Antibody Fv design against a plant ClpS protein

The target was a ClpS core domain-containing adaptor protein from flowering plants (Mesangiospermae). The binding site lay mainly across two helical stretches and their adjoining loops.

Target sequence: MAMPIAGLGKGGGVLDKPVIEKTTPGRESEFDLRKSRKLSPPFRVMLHNDNYNKREYVVQVLMKVIPGMTLDNAVNIMQEAHYNGLSMVIVCGQSDAEEHCTQLRGNGLLSTIEPASGGC

Starting antibody Fv: VH: EVQLQQSGAELVKPGASVKLSCTASGFTFKFPWIHWVKQRPEQGLEWIGRIDPYFGSTKYDPKFQGKATITADTSSNSAYLQLSSLTSEDTAVYYCSRVESPFRFHYWGQGTLVTVSA VL: DIQMTQSPSSLSASLGGKVTITCKASQDILMFVAWYQHKPGKGPRLLIHYDFRPQPGIPSRFSGSGSGRDYSFSISNLEPEDIATYYCLQFKGLPTFGGGTKLEIK

The two are predicted to dock like this:
């Protein structure tokens, strides 16, 4: 079992290439919240199952890294990753998703991000 | 075999810069964090900083902000530590470190001695 | 920034004895502490991880304990190979090492 190498930095770019279509609020006015939401597309932060970390450690890292993470949610995320191989941790803007992903990976968890493109 | 190979010892003059390398082989995990640690015999171990090669992000201990620059080249599985404006305080052994899998193995390079002498 | 105050800075003990090293964190680190052994000419060696879990192959005579801000590391049944410098490391925040403890066997 290796020491977790904690990291609190932020990264740029997506998985293979830093080609990011970053949305920018139009006038940056509080009155144009629809435009701001359109210009900041969401990303999913994903947790993958691993065969080495104990369940309690996974839960504690989620609570350390993800703002507002509750014990109940962390346990559910850990269990879903364990049984299904994959679980969604949080949906947020790309910059925040990259930060959360790098922090999870810095604590030795297997994490990726992906666009939260939705069909309705 | 899994290993981290660091570049050879450096003898440099004050005020110069030096760039140390750390090359990984035998690892299957892609884009691990790479850490750098400074070791002076009388001062102990100091964490310098790390890079996440996947996002290209870095983080440094405040004491090394402006002194150290960490970069990575994922195509060659290498990370680099550049030290600028060298002084006698920079004379130390510098280690790189990474994890092969989540917390199962913790690998360190052999260390690189940097000696700053007029 | 979380500081780790490690004591003592040096120890001298007899073969077969027991020593205890302490680290006090400047804030609650929630068990995010690790213990390293460092010998000259080699990279540090991780001994004890989160929740005092020993690394594979580490003898049971190495152990850790503590909670909150106060953590301890013990070596029982001291052997000549234990001559080294030992460090705590917190990783709740940006990693920081304790000042180290040089162990000598008399």
């Amino acid at each position: 079992m290796a020491m977790p190498i904690a990291g609190l930095g932020k990264g740029g770019g997506v998985l293979d290439k830093p080609v990011i279509e970053k949305t920018t609020p139009g006038r940056e006015s509080e009155f144009d919240l629809r435009k701001s939401r359109k210009l900041s597309p969401p990303f999913r932060v994903m947790l993958h199952n691993d065969n080495y970390n104990k369940r309690e450690y996974v839960v504690q890292v989620l609570m350390k890294v993800i703002p507002g993470m509750t014990l109940d949610n962390a346990v559910n995320i850990m269990q879903e990753a364990h049984y299904n191989g994959l679980s969604m941790v949080i949906v947020c803007g790309q910059s925040d998703a990259e930060e959360h992903c790098t922090q999870l990976r810095g604590n030795g968890l297997l994490s990726t991000i992906e666009p939260a493109s939705g069909g309705c | 075999e899994v290993q981290l190979q660091q570049s050879g010892a450096e003898l440099v003059k004050p005020g110069a810069s030096v760039k140390l390398s750390c090359t990984a082989s035998g690892f299957t995990f892609k884009f691990p964090w790479i850490h750098w640690v400074k070791q002076r015999p009388e001062q102990g171990l100091e964490w310098i900083g790390r890079i996440d090669p996947y996002f290209g992000s870095t983080k440094y201990d405040p004491k090394f902000q402006g002194k150290a620059t960490i970069t990575a080249d994922t195509s060659s599985n290498s990370a680099y530590l550049q030290l600028s404006s060298l002084t006698s305080e920079d004379t130390a052994v510098y280690y790189c470190s990474r994890v092969e899998s989540p917390f199962r193995f913790h690998y360190w390079g052999q260390g690189t001695l940097v000696t700053v002498s007029a | 920034d979380i500081q780790m105050t490690q004591s003592p800075s040096s120890l001298s003990a007899s073969l077969g004895g027991k020593v205890t090293i302490t680290c006090k964190a400047s804030q609650d680190i929630l068990m995010f502490v690790a213990w390293y052994q460092h010998k000259p000419g080699k990279g540090p060696r991780l001994l004890i991880h989160y929740d005092f879990r020993p690394q594979p192959g580490i003898p049971s005579r190495f152990s850790g304990s503590g909670s909150g801000r106060d953590y301890s590391f013990s070596i029982s049944n001291l052997e000549p190979e234990d001559i080294a410098t030992y460090y705590c490391l917190q990783f709740k925040g940006l990693p920081t090492f304790g000042g180290g403890t040089k162990l000598e066997i008399k």

Binder residues carry the prefix H: (heavy chain) or L: (light chain) and are numbered sequentially along each chain; residues without a prefix belong to the target. All structures, and the effect of every mutation, came from computational prediction rather than measurement.

The first trial put leucine in place of H:Trp33 and alanine in place of H:Pro102, and the predicted outcome was a large gain in binding. In CDR-H1, the tryptophan had lain against Thr102 and Gly106, hydrogen bonding to the threonine. Leucine gave up that bond but touched both residues and Arg105. In CDR-H3, the proline had rested on Gly108 and Leu110, whereas alanine, which has the amide hydrogen that proline lacks, made a backbone-to-backbone hydrogen bond with Gly108. The binder also shifted, bringing H:Arg50 and H:Lys59 into salt bridges with Glu99. Neither mutation could be credited alone, and both entered the baseline, the best design so far.

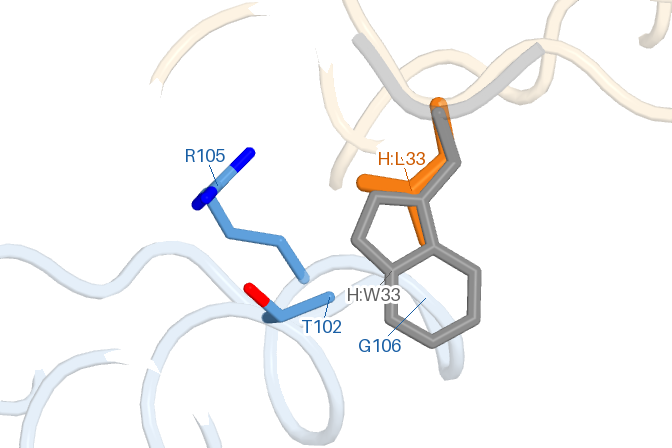
Leucine in place of H:Trp33, with the old side chain gray, the new one orange, and target residues Thr102, Arg105 and Gly106 blue. Only one of the repeated predictions is pictured each time, with dashes for its possible hydrogen bonds; a bond that most other predictions lack is treated as absent in the text.

Relative to the baseline, tyrosine in place of H:Asp52 made the Fv a far poorer predicted binder. This CDR-H2 aspartate had hydrogen bonded to Thr102 and formed a salt bridge with Arg105. The mutant could not be placed reliably on the target, plausibly because a bulky, neutral ring could not reproduce those interactions.

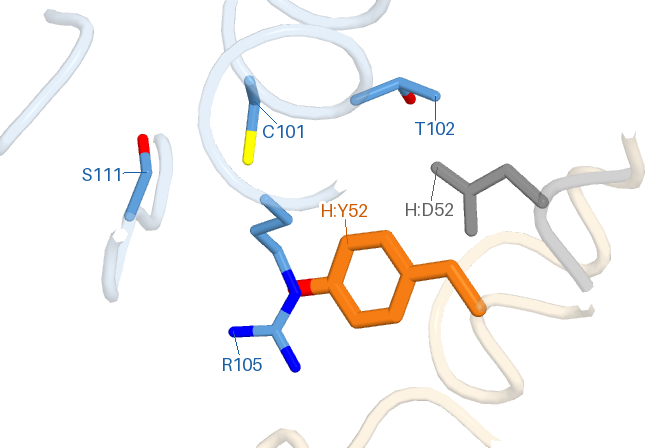
Tyrosine in place of H:Asp52, with Cys101, Thr102, Arg105 and Ser111.

With threonine in place of H:Leu33 and methionine in place of L:Tyr50, much of the predicted affinity was lost. The leucine had covered Thr102, Arg105 and Gly106, while the CDR-L2 tyrosine had met Tyr57 and Gln60. No dependable complex emerged. A shorter, more polar residue at one site or the missing ring at the other could have weakened the packing.

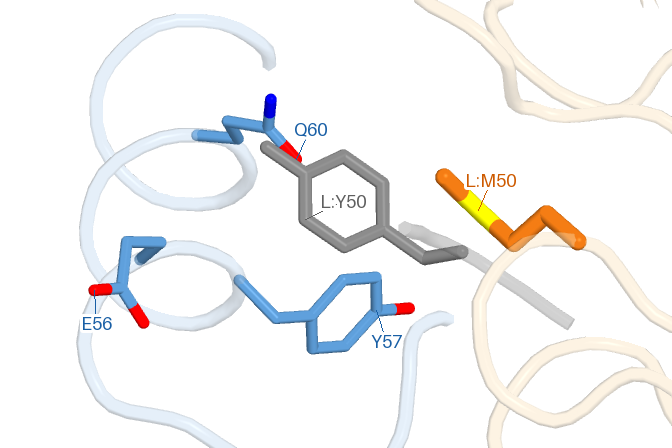
Methionine in place of L:Tyr50, with Glu56, Tyr57 and Gln60.

The mutant with arginine in place of H:Leu33 and isoleucine in place of L:Phe91 was expected to bind far less avidly than the baseline. Its position on the target was uncertain. Arginine may have crowded the leucine's site and repelled Arg105, but the loss of the CDR-L3 phenylalanine, whose ring had leaned on Tyr57, could also have contributed.

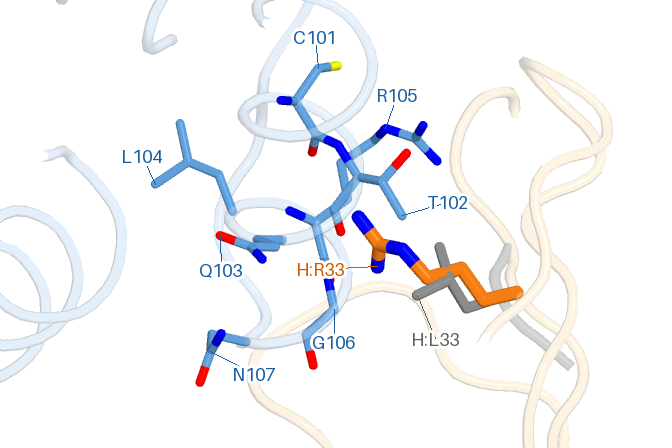
Arginine in place of H:Leu33, overlaid on the earlier pose beside Thr102, Arg105 and Gly106.

With threonine in place of H:Phe55, the complex was predicted to form much less readily. The CDR-H2 ring had nestled against Glu98, Cys101 and Ile113. A small polar side chain probably could not cover this partly hydrophobic patch, and the mutant had no well-defined binding mode.

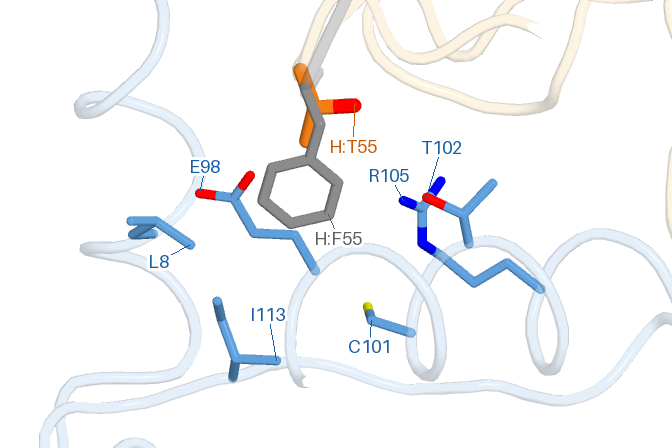
Threonine in place of H:Phe55, overlaid on the earlier pose beside Glu98, Cys101 and Ile113.

Computed affinity decreased from the baseline with valine in place of L:Lys92. The CDR-L3 lysine had only grazed Lys64, and valine made fuller contact with it. Across the interface, however, H:Lys59 lost its salt bridge to Glu99, which may have outweighed the added packing.

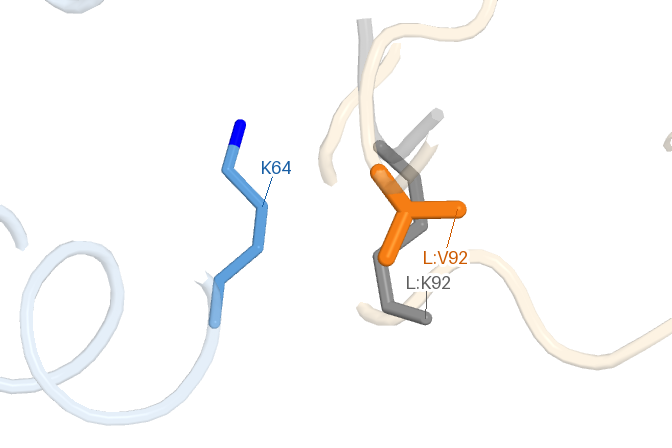
Valine in place of L:Lys92, with Lys64.

The predicted outcome of leucine in place of L:Phe32 and arginine in place of L:Phe91 was a loss of binding. In CDR-L1, L:Phe32 had spanned Tyr57, Gln60, Val61 and Lys64, but leucine held no consistent contact. The arginine merely brushed Asn107, giving up the contact with Tyr57 and a backbone hydrogen bond to Lys64. The binder shifted, and a new salt bridge from L:Asp51 to Lys54 apparently could not make up for these losses.

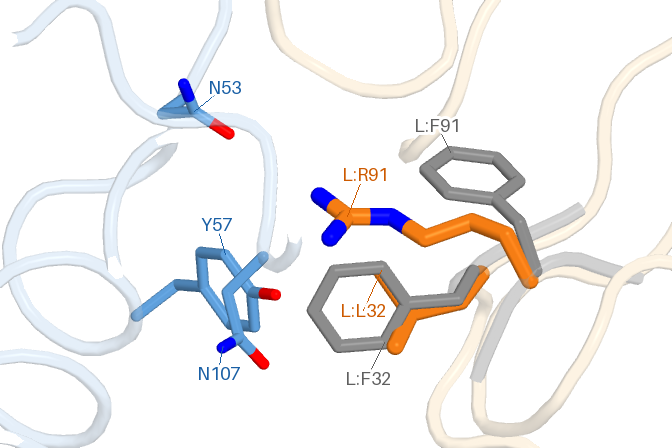
Leucine in place of L:Phe32 and arginine in place of L:Phe91, with the old binder overlaid on the new pose beside Asn53, Tyr57 and Asn107.

Asparagine in place of H:Asp52, together with serine in place of H:Lys59, gave a far poorer predicted binder than the baseline. Each mutation removed a charge that had formed a salt bridge, with Arg105 and Glu99 respectively. The Fv adopted a different pose, with the asparagine hydrogen bonding to Tyr57 and Asn107 and the serine just reaching Tyr52. This suggested that one or both charges had helped orient the binder.

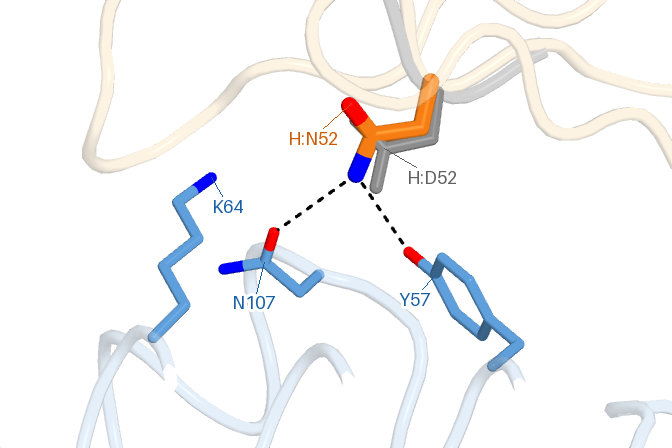
Asparagine in place of H:Asp52, with the old binder overlaid on the new pose beside Tyr57, Lys64 and Asn107.

As a result of arginine in place of H:Tyr54 and threonine in place of H:Ser101, a great deal of modelled affinity was lost. The tyrosine had only skimmed Pro4 and Arg105, and the serine Gly108, Leu109 and Leu110. Such light contacts did not explain the size of the loss, and the mutant gave no trustworthy structure to inspect.

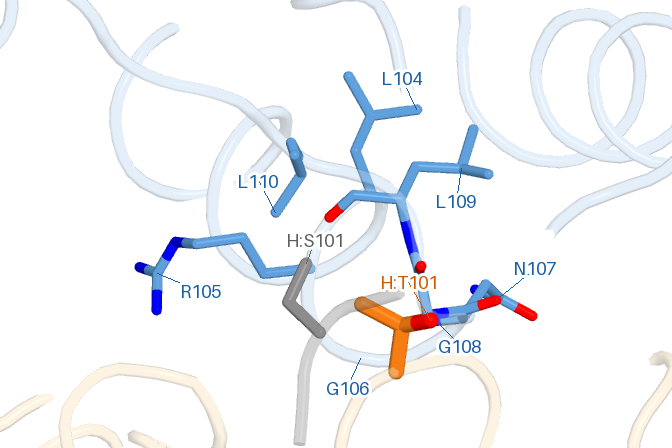
Threonine in place of H:Ser101, overlaid on the earlier pose beside Gly108, Leu109 and Leu110.

The mutant carrying proline in place of H:Lys59 and lysine in place of H:Arg104 was expected to bind much less avidly than the baseline. The original residues had bridged to Glu99 and lain against Tyr52, respectively, and the mutant found no settled orientation. Proline removed a charge and may have distorted the backbone, though its effect was not separated from that of the CDR-H3 mutation.

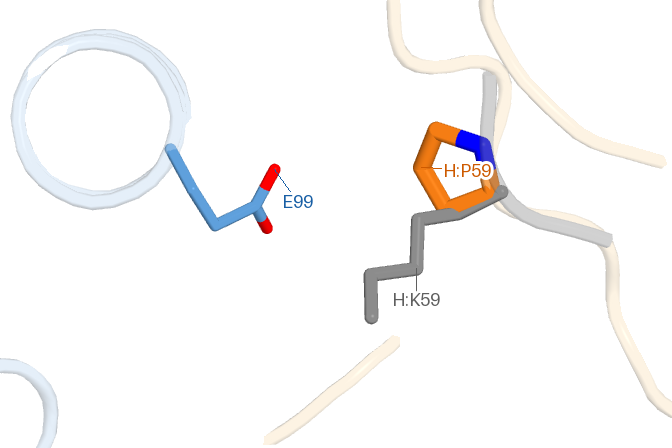
Proline in place of H:Lys59, overlaid on the earlier pose beside Glu99.

With arginine in place of H:Ser57, the complex was predicted to form more readily. The short CDR-H2 serine had scarcely reached Glu99 and Thr102. Arginine lay along Glu98 and Glu99 and formed salt bridges with both, so its length and positive charge seemed to suit this acidic patch. Elsewhere, L:Tyr50 lost contact with Gln60, and L:Arg53 no longer held its charge close to that of Lys54. The mutation was carried into the baseline.

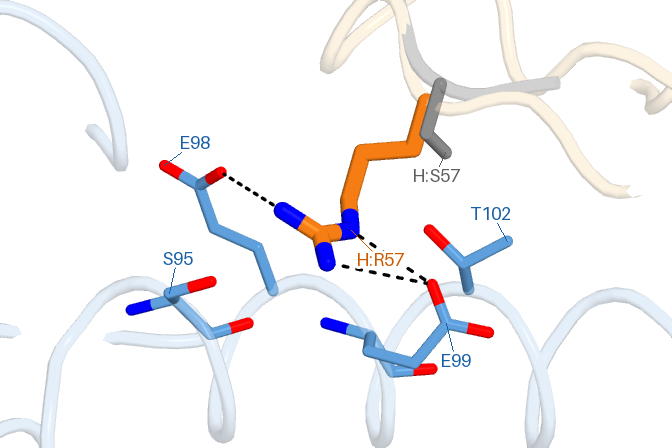
Arginine in place of H:Ser57, with Ser95, Glu98, Glu99 and Thr102.

Against this new baseline, computed affinity decreased with asparagine in place of L:Lys92. Both side chains touched Lys64 only lightly. H:Arg57 gained a hydrogen bond to Ser95, but L:Arg53 left Tyr52, and the bridge from H:Lys59 to Glu99 disappeared, as it had with valine. The cost of replacing this lysine therefore seemed indirect.

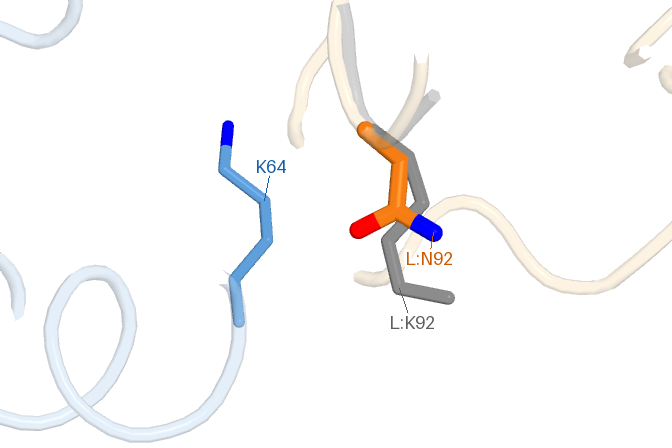
Asparagine in place of L:Lys92, with Lys64.

The predicted outcome of glycine in place of H:Asp52 was a large loss of binding. Glycine left no side chain to engage Thr102 or Arg105, and no reliable complex was found. Since both a large and a tiny replacement fared badly, the missing carboxylate was a likelier cause than crowding.

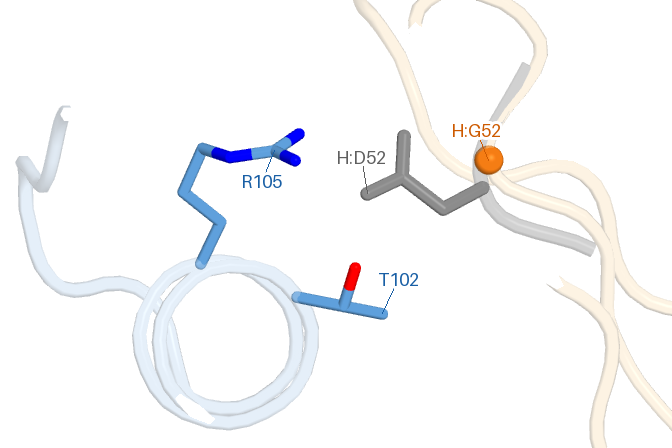
Glycine in place of H:Asp52, overlaid on the earlier pose beside Thr102 and Arg105.

Tyrosine in place of H:Phe31 and glycine in place of H:Ser101 gave a binder predicted to be about equivalent to the baseline. The CDR-H1 tyrosine kept the phenylalanine's packing and backbone hydrogen bond with Arg105, while the glycine, like the serine, made only glancing contact around Gly108. L:Lys92 settled against Lys64, and L:Arg53 lost touch with Tyr52. Neither mutation was kept.

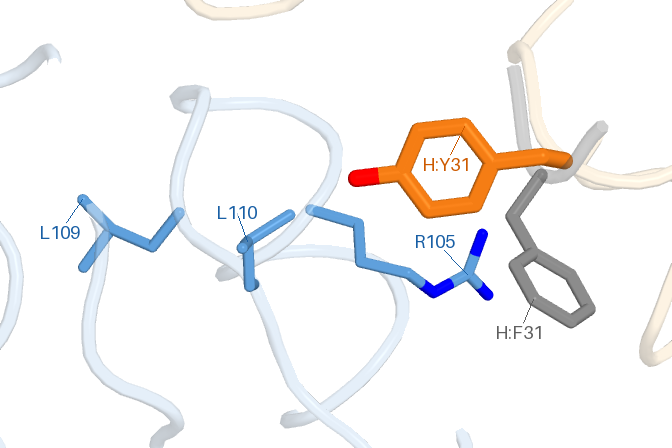
Tyrosine in place of H:Phe31, with Arg105, Leu109 and Leu110.

With glutamate in place of H:Tyr54 and glycine again in place of H:Ser101, much of the predicted affinity was lost. The original residues had only grazed Arg105 and Gly108, respectively, and the mutant's placement was uncertain. Because the glycine had been tolerated in the preceding trial, glutamate was the likelier cause. Variants with either charge at this position had now done poorly, although each carried a second mutation.

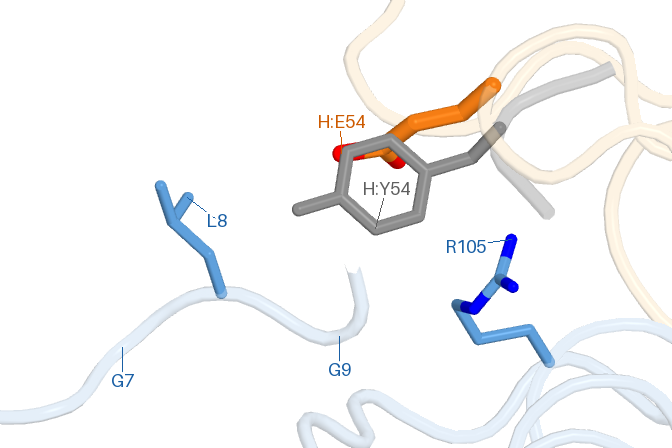
Glutamate in place of H:Tyr54, overlaid on the earlier pose beside Gly7, Leu8, Gly9 and Arg105.

The best design overall had leucine in place of H:Trp33, arginine in place of H:Ser57 and alanine in place of H:Pro102. Its interface was modelled with confidence, and it was predicted to bind far better than the starting Fv.

Final sequence: VH: EVQLQQSGAELVKPGASVKLSCTASGFTFKFPLIHWVKQRPEQGLEWIGRIDPYFGRTKYDPKFQGKATITADTSSNSAYLQLSSLTSEDTAVYYCSRVESAFRFHYWGQGTLVTVSA VL: DIQMTQSPSSLSASLGGKVTITCKASQDILMFVAWYQHKPGKGPRLLIHYDFRPQPGIPSRFSGSGSGRDYSFSISNLEPEDIATYYCLQFKGLPTFGGGTKLEIK

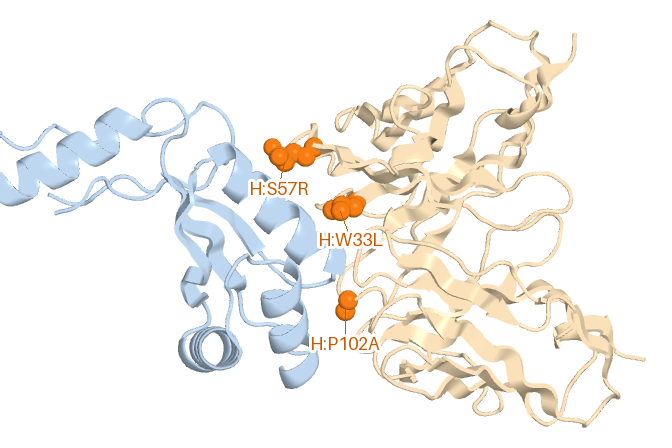
The whole final complex, with the target pale blue, the binder pale orange and the side chains that differ from the start as orange spheres.

The predictions favored a CDR-H2 that matched the charges along one target helix: H:Arg50, H:Arg57 and H:Lys59 facing the Glu98 and Glu99 patch, and H:Asp52 engaging Thr102 and Arg105. Nearby, they favored the ring of H:Phe55 against Cys101 and Ile113, and the pairing of H:Leu33 with H:Ala102, while either phenylalanine or tyrosine appeared acceptable at H:31. On the other helix, the aromatic residues L:Phe32, L:Tyr50 and L:Phe91 carried the contacts from Tyr57 to Lys64, though they were only tested in double mutants. The predictions argued against replacing H:Asp52, trading interface rings for smaller or polar side chains, and assuming that lightly contacting residues such as H:Tyr54 and L:Lys92 were free to change.